Changing a minibinder against a RES domain-containing protein

The target was a RES domain-containing protein from Alphaproteobacteria: MRLDPDILADLAVEITPKAYVRVTPIAHATTPLGAGFGVTRFASPTKAFKVIYLGEDLTTSVAETLVRDRFQGKATRKLLDVEAATWGATEITTTAPLTLIDLRTTGLVRLGVSTEAARGKAQGQGRKLSQAVYDQTDADGLVYSSRLTGRTCICVYDRALPGPLTASRVVELTHLAGFVDALKALNVTLIATP

The starting binder had 81 residues: DKEVFEYKKPNSVLFIVKYPENNIRVFLYINYRKGKGYVYVYIDDPDKEDSEYDLVYVFENFKGDKELLKIAIEKIEKEYI

Backbone model:
């Protein structure tokens, strides 16, 4: 995929995340900025780079990791508390702005890329776009809207890590004061094991 | 092929057994204070309107968590897989 370099330059924005959240498996609690390969929306299709994902708030990060499409078309929306406890959250702060390619609003249209790249369930176009941005720019990552909450998300490329980012201690989701409210905002009920 | 995950705490252990081809997740939660193991089955069928955690087994008087995991897997594979 080739992208117009003048449009990429116009889409470059500086963002300093305020209290952004990463939800991560609790097994990775000692590496809260640990990046990985995978088949996520903006992962490298060739494993040329690693990424991490941040959500603007806890609700968005829970939606994007733990909930995702689990309850699509479901009348019953329940999550077992011991399953939720296998995840943790960390709060991300920065000491300097990240330079991000802004895919919100008109960014995808201006690049001539289908909005499915950021919003579709099929993630192959998102991976192609991410690879092109990584190869053609020095950007630290992407900024986009969550398809699940409409709030802001950031994909951070490994070349920018740890950089200006610091992460708080990872806390199990079920120990976070805001977790029940986050699930309620997603119409998900937390059920207790005996 | 199934995947098995283990999450230990001081007074409990959780095993998650995922069967991705069947869209099934199995949760064996062992509460050592109560001396009980609980097996929940979650079928993540995109075509079903309702998906719930079904508590399908409650075990007592077991010798260890690995033995109970083996028993739970055998029962689940016979009934659901």
């Amino acid at each position: 995929m080739r992208l117009d370099p003048d449009i990429l330059a116009d889409l470059a924005v500086e963002i300093t995340p305020k209290a952004y959240v990463r939800v991560t498996p609790i097994a990775h609690a000692t590496t809260p900025l640990g990046a990985g390969f995978g088949v996520t929306r903006f992962a490298s299709p060739t494993k040329a780079f690693k990424v991490i994902y941040l959500g603007e708030d806890l609700t968005t990060s829970v939606a994007e990791t733990l909930v995702r499409d689990r309850f699509q078309g479901k009348a019953t929306r329940k999550l077992l508390d011991v399953e939720a406890a296998t995840w943790g959250a960390t709060e991300i702060t920065t000491t300097a702005p990240l330079t991000l390619i802004d895919l919100r609003t008109t960014g995808l249209v201006r690049l001539g890329v289908s909005t499915e790249a950021a919003r579709g369930k099929a993630q192959g176009q998102g991976r192609k776009l991410s690879q092109a941005v990584y190869d053609q720019t020095d950007a630290d990552g992407l900024v986009y809207s969550s398809r699940l909450t409409g709030r802001t998300c950031i994909c951070v490329y490994d070349r920018a890590l740890p950089g200006p980012l610091t992460a708080s201690r990872v806390v199990e989701l079920t120990h976070l004061a805001g977790f029940v409210d986050a699930l309620k905002a997603l119409n998900v009920t937390l059920i207790a094991t005996p | 092929d199934k995947e098995v995950f283990e999450y230990k705490k001081p007074n409990s252990v959780l095993f998650i057994v995922k069967y991705p081809e069947n869209n099934i997740r199995v949760f064996l939660y062992i509460n050592y204070r109560k001396g009980k193991g609980y097996v929940y089955v979650y079928i993540d069928d995109p075509d079903k309107e309702d998906s719930e955690y079904d508590l399908v087994y409650v075990f007592e008087n077991f010798k260890g968590d690995k033995e109970l995991l083996k028993i739970a897997i055998e029962k689940i594979e016979k009934e659901y897989i």

The site centred on the target's stretch from Arg70 to Thr86, with Ile26, Glu172, Thr193 and Pro194 alongside. The binder's strands lay against Leu80, Val82 and Glu83 and the target's C-terminal end, while a binder loop, Asp45 to Tyr53, followed the target from Lys74 to Leu80. All structures and binding changes described here were computed, not observed in experiments. Each design changed the parent sequence, meaning the best binder up to that point.

1. The first design made L14V, I16V, F27Y and Y40M. Leu14 had rested on target Val82, Ile16 had grazed Thr86, Phe27 had covered Leu80 and Glu83, and Tyr40 had met Leu80 and Thr193. This binder was predicted to bind far more loosely, and had no reliable placement on the target. Shrinking or reshaping several hydrophobic side chains together may have spoiled the fit of the strands.

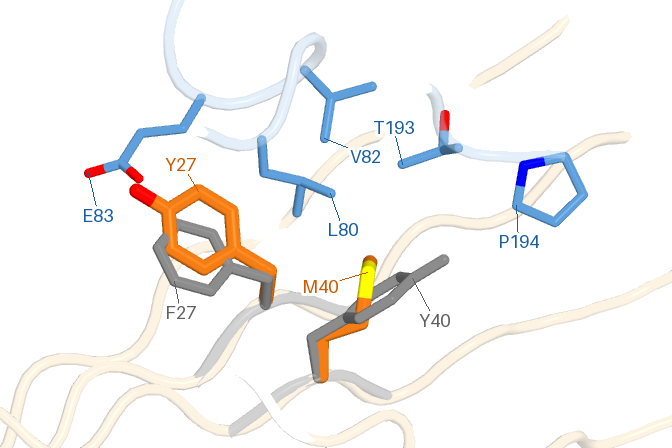
F27Y and Y40M, overlaid on the parent's pose near target Leu80, Glu83 and Thr193, with old side chains gray, new ones orange and target residues blue. In every panel, a dashed line is a polar contact in that particular model; some don't hold up in repeat predictions, and the text doesn't count them.

2. Next came F27V, Y42K and D50F. Phe27 had touched target Leu80 and Glu83, Tyr42 had leaned on Arg70, and Asp50 had hydrogen-bonded to Thr76. Relative to the parent sequence, the set was likely very detrimental to binding. No trustworthy complex emerged. Phenylalanine could not supply the aspartate's hydrogen bonds, and a lysine near Arg70 may have been repelled.

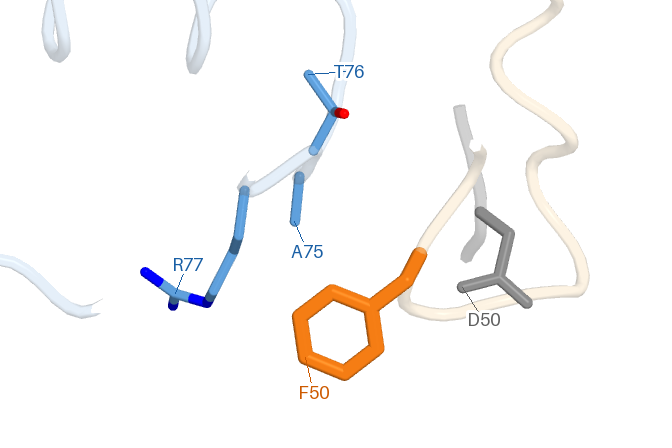
D50F beside target Ala75, Thr76 and Arg77.

3. This design combined N11D, Y42L and E52D. Asn11 had no lasting target contact, Tyr42 had lain against target Arg70, and Glu52 had touched Thr76 and formed a salt bridge with Lys78. In a word, the prediction was better, and this became the parent sequence. Asp52 kept both interactions, Leu42 only brushed Arg70, and Asp11 made no steady contact. A shorter acid may have held Lys78 with less flexibility to lose, but the contacts did not explain the gain.

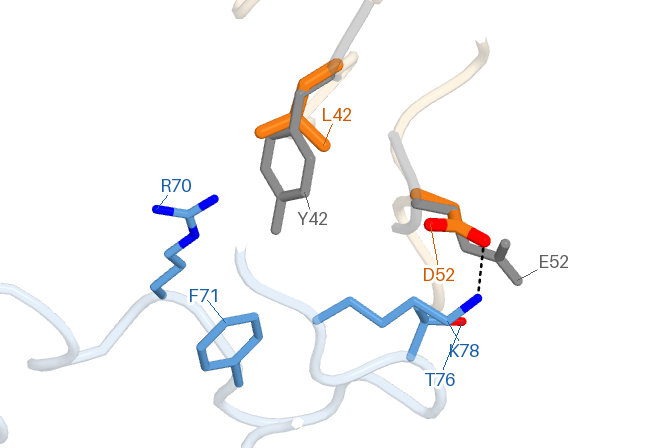
E52D and Y42L with target Arg70, Thr76 and Lys78.

4. The changes were K9L, Y40F and Y53F. Lys9 had paired with target Glu172, and Tyr40 had touched Leu80 and Thr193. Tyr53 had hydrogen-bonded to Arg70, Glu83 and the Leu80 backbone while nestling against Lys78, Leu79, Leu80 and Ile191. Predicted binding suffered greatly. Leu9 traded its salt bridge for contact with Ala85 and Thr86, Phe40 added Pro194, and Phe53 kept only Lys78 and Leu80. Binder Arg25 also lost its salt bridge to Glu83. The new nonpolar contacts apparently could not repay the lost polar ones.

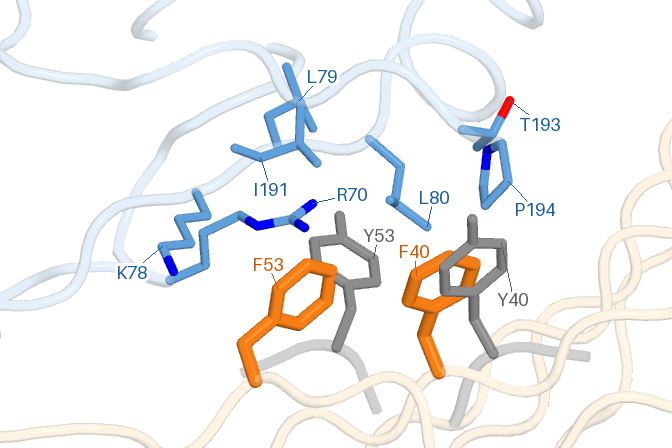
Y53F and Y40F among target Arg70, Lys78, Leu80 and Thr193.

5. Here K9V, R25Q, K34M and Y53V were made. Lys9 and Arg25 had formed salt bridges with target Glu172 and Glu83 respectively, Lys34 had touched Pro194, and Tyr53 had linked Arg70, Glu83 and Leu80. With these applied, binding was expected to drop sharply. Val9 and Gln25 lost steady contact, Met34 stayed on Pro194, and Val53 touched Lys78 and Leu80 without hydrogen bonding. Binder Asp50 also loosened from Thr76, suggesting that the loop was disturbed.

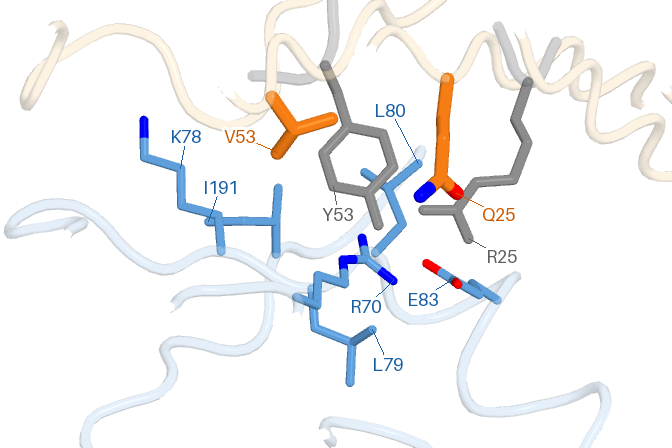
Y53V and R25Q near target Arg70, Leu80 and Glu83.

6. This design carried K9Y, N31I and D50T. Lys9 had paired with target Glu172, Asn31 had skimmed Pro194, and Asp50 had hydrogen-bonded to Thr76. The modelled binder bound much more loosely, with no dependable position. Threonine can hydrogen-bond, but may have lacked aspartate's reach, and tyrosine could not replace a salt bridge.

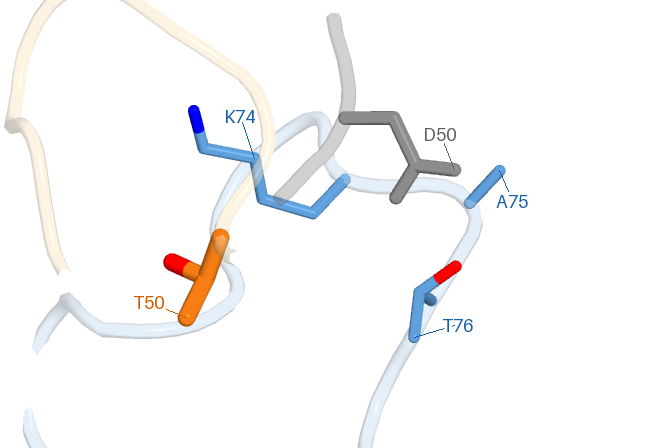
D50T, overlaid on the parent's pose beside target Lys74, Ala75 and Thr76.

7. The next changes were V17I, R25D, G35K and L42Y. Val17 and Gly35 had no stable target contacts, Arg25 had paired with target Glu83 while sitting near the like-charged Arg70, and Leu42 had brushed Arg70. The set was likely neutral for binding, and the parent sequence stayed. Ile17, Asp25 and Lys35 made no steady contact, and Tyr42 grazed Arg70 and Phe71. Binder Ser51 gained a backbone hydrogen bond to Thr76 as Asp50 lost one. Removing Arg25's attraction and repulsion together may have roughly cancelled.

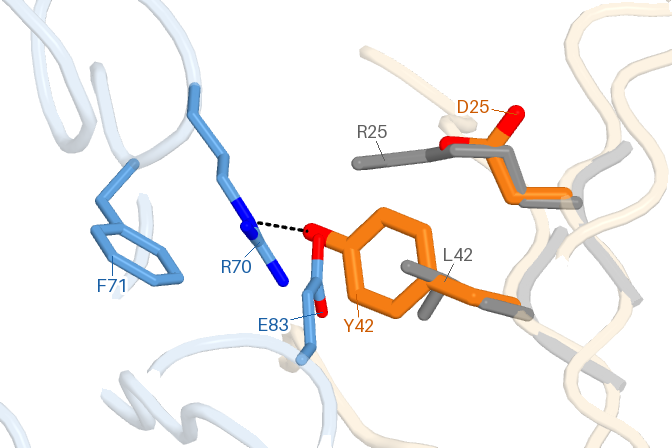
R25D and L42Y near target Arg70, Phe71 and Glu83.

8. K48M, D50M and Y53F all fell in the binder's loop. Lys48 had bonded through its backbone to target Lys74, Asp50 had held Thr76, and Tyr53 had bonded to Arg70, Glu83 and Leu80. The predicted result, in brief, was far worse. Met48 kept the backbone bond, but Met50 merely touched Ala75, Phe53 lost the hydrogen bonds, and binder Asp52 let go of Thr76 and its Lys78 salt bridge. This polar stretch of the target seemed to need polar partners.

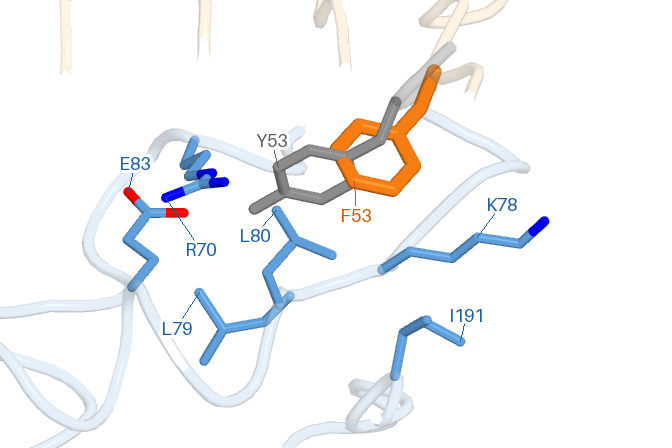
Y53F among target Arg70, Lys78, Leu80 and Glu83.

9. This design made F27W, Y29V, L42D and D52K. Phe27 had covered target Leu80 and Glu83, Tyr29 had spanned Val82 and Thr193, Leu42 had skimmed Arg70, and Asp52 had paired with Lys78. Computed binding suffered badly, and the binder could not be placed with confidence. Tryptophan may have crowded the interface, valine may have left a gap, and Lys52 would have faced a like charge.

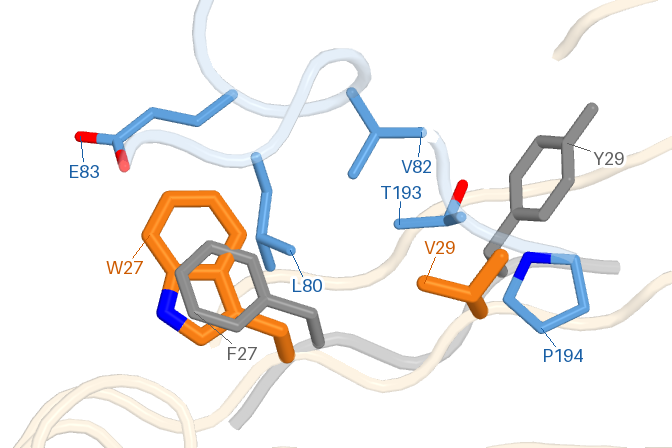
F27W and Y29V near target Leu80, Val82, Glu83 and Thr193.

10. Then came K9L, L14V, N31V and K48D. Lys9 had paired with target Glu172, Leu14 had rested on Val82, Asn31 had grazed Pro194, and Lys48's backbone had bonded to Lys74. Binding was predicted to fall steeply, and no credible arrangement was found. Losing the salt bridge and shortening the side chain on Val82 were plausible causes, though neither was tested alone.

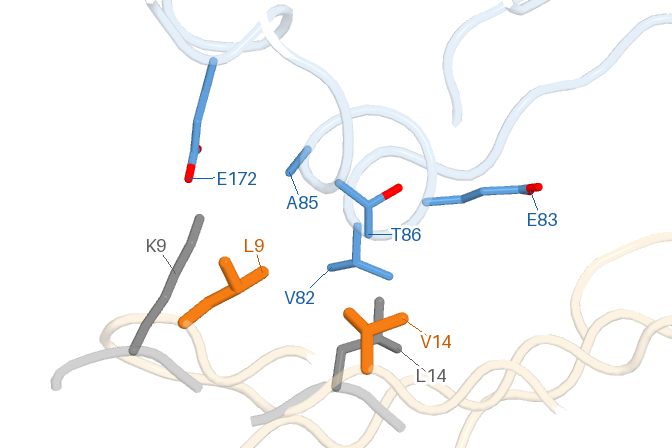
K9L and L14V, overlaid on the parent's pose near target Val82, Thr86 and Glu172.

11. The changes were R25Y, D44S, P46K and S51G. Arg25 and Asp44 had formed salt bridges with target Glu83 and Lys74 respectively, Pro46 had brushed Lys74, and Ser51 had lightly touched Lys74 and Thr76. This binder was predicted to hold the target far more loosely. Tyr25, Ser44 and Lys46 made no steady contact, and Gly51 only grazed Phe71, Thr76 and Lys78. Binder Asp45, Glu49 and Asp50 lost hydrogen bonds along Lys74 to Thr76. Removing a proline and adding a glycine may have left the loop too flexible.

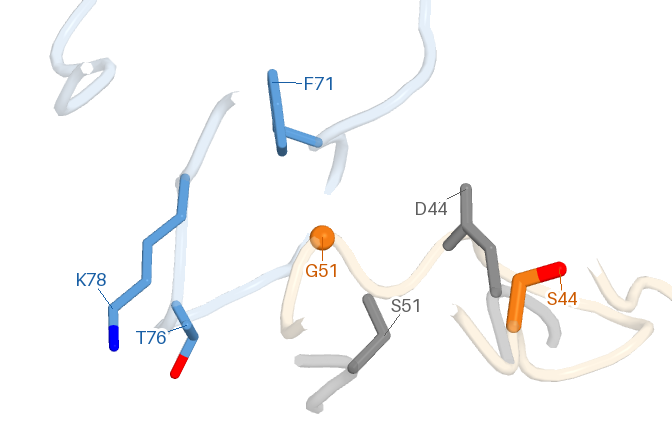
S51G and D44S, with the parent overlaid on the new pose, and target Phe71, Thr76 and Lys78.

12. This design combined K34A, E49A and D52N. Lys34 had touched target Pro194, Glu49 had shared a backbone hydrogen bond with Ala75, and Asp52 had met Thr76 and Lys78. The changes were likely neutral for binding and were not kept. Ala34 lost contact, Ala49 preserved the backbone bond, and Asn52 stayed on Thr76 without the salt bridge. The Pro194 contact and that charge pair therefore seemed dispensable here.

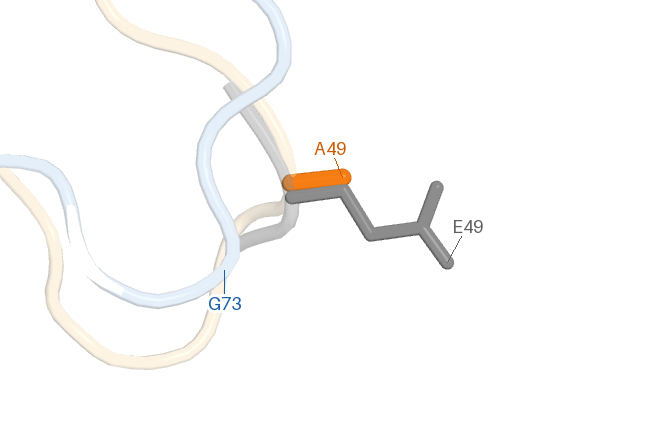
E49A near target Gly73.

13. Next were R25D, F27L, L42Y and K70E. Arg25 had sat between target Glu83 and Arg70, Phe27 had covered Leu80 and Glu83, Leu42 had brushed Arg70, and the binder's helical Lys70 had no steady contact. The one-word prediction was better, and this became the parent sequence. Leu27 touched only Glu83, Tyr42 settled on Arg70, and Asp25 lay near the like-charged Glu83. Binder Glu49 gained a backbone bond to Thr76 as Asp50 lost one, and Ser51 met Phe71 and Lys74. Design 7 had also carried R25D and L42Y, so F27L or the non-contacting K70E may have helped, though neither was isolated.

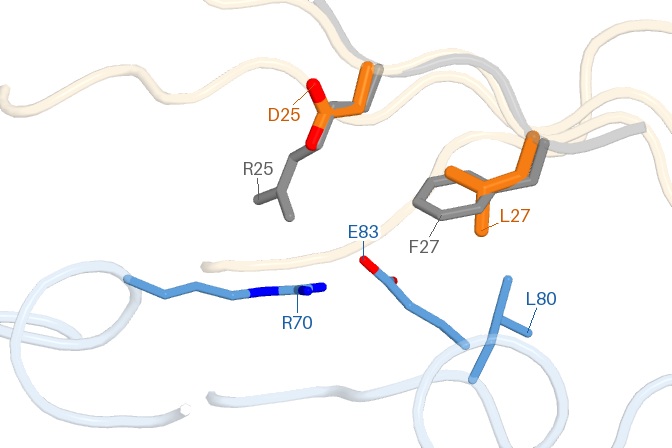
F27L and R25D near target Arg70, Leu80 and Glu83.

14. This design made Y29R, N31T, Y38F and Y53R. Tyr29 had spanned target Val82 and Thr193, Asn31 had hydrogen-bonded to the Pro194 backbone, Tyr38 had leaned on Pro194, and Tyr53 had bonded to Arg70, Glu83 and Leu80. Predicted binding suffered heavily, with no reliable complex. Arginine probably suited neither the hydrophobic Val82 nor a position next to Arg70.

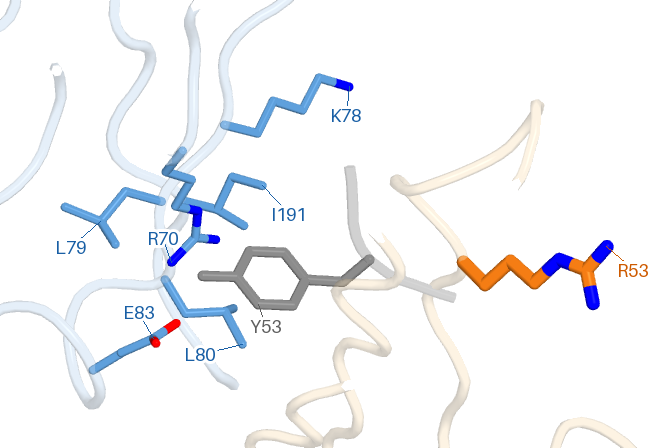
Y53R, overlaid on the parent's pose near target Arg70, Leu80 and Glu83.

15. The changes were Y29L, Y40R and P46L. Tyr29 had touched target Val82 and Thr193, Tyr40 had rested on Leu80, and Pro46 had grazed Lys74. Binding was expected to go far down, and the binder's position was uncertain. Leucine may have been too short to span Val82 and Thr193, while arginine would have brought a charge against Leu80.

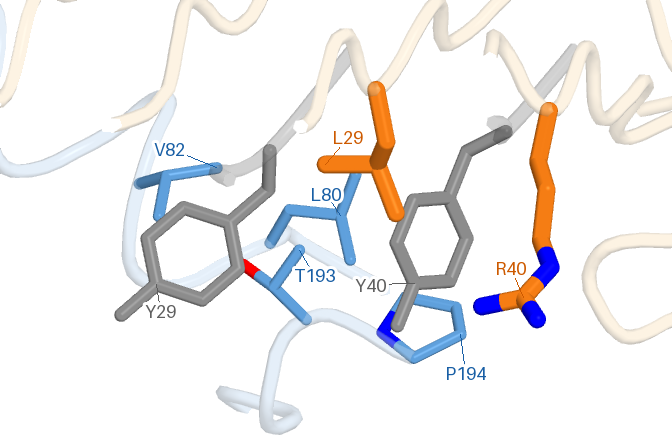
Y29L and Y40R near target Leu80, Val82 and Thr193.

16. This design carried R33K, D52E and K75L. Binder Arg33 and Lys75 had no lasting target contact, while Asp52 had lain against target Lys78 in a salt bridge. The binder was predicted to bind more loosely. Glu52 kept the same interactions and the other new residues made none, so the contacts offered no explanation. Together with design 3, this hinted at a preference for the shorter acid, without proving it.

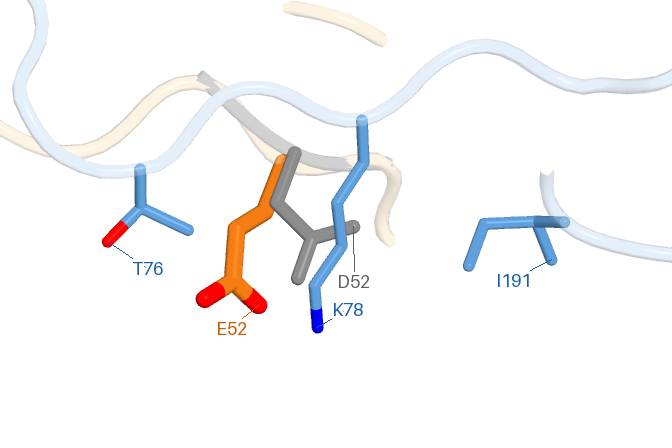
D52E with target Thr76, Lys78 and Ile191.

Design 13 was the best overall, with a confidently modelled interface and predicted binding far better than the start. It carried N11D, R25D, F27L, E52D and K70E, with position 42 back at tyrosine.

Its sequence was: DKEVFEYKKPDSVLFIVKYPENNIDVLLYINYRKGKGYVYVYIDDPDKEDSDYDLVYVFENFKGDKELLEIAIEKIEKEYI

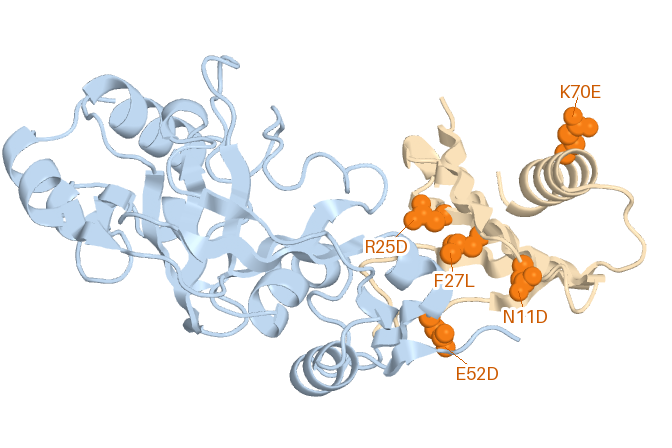
The final complex, with the target pale blue, the binder pale orange and side chains differing from the start as orange spheres.

The predictions favored a binder that met this target with a polar loop and a largely hydrophobic strand surface. Because changes always came in groups, the preferences at single positions remained inferences. In the loop, they favored Tyr53, whose ring and hydroxyl suited target Leu80, Arg70 and Glu83, and Asp50 for hydrogen bonding to Thr76. Aspartate at 52 faced Lys78, though asparagine was tolerated, and backbone bonds along Lys74 to Thr76 helped seat the loop.

On the strands, they favored Lys9 opposite target Glu172, Leu14 on Val82, Tyr29 across Val82 and Thr193, Asn31 at Pro194, and Tyr40 on Leu80. Position 27 accepted leucine or phenylalanine, and position 42 tyrosine or leucine, while positions 25, 34 and 49 allowed some latitude. The predictions argued against replacing Tyr53, Asp50, Tyr29 or Lys9, loosening the loop, or placing positive charges against target Arg70, Lys78 or the hydrophobic Leu80 and Val82.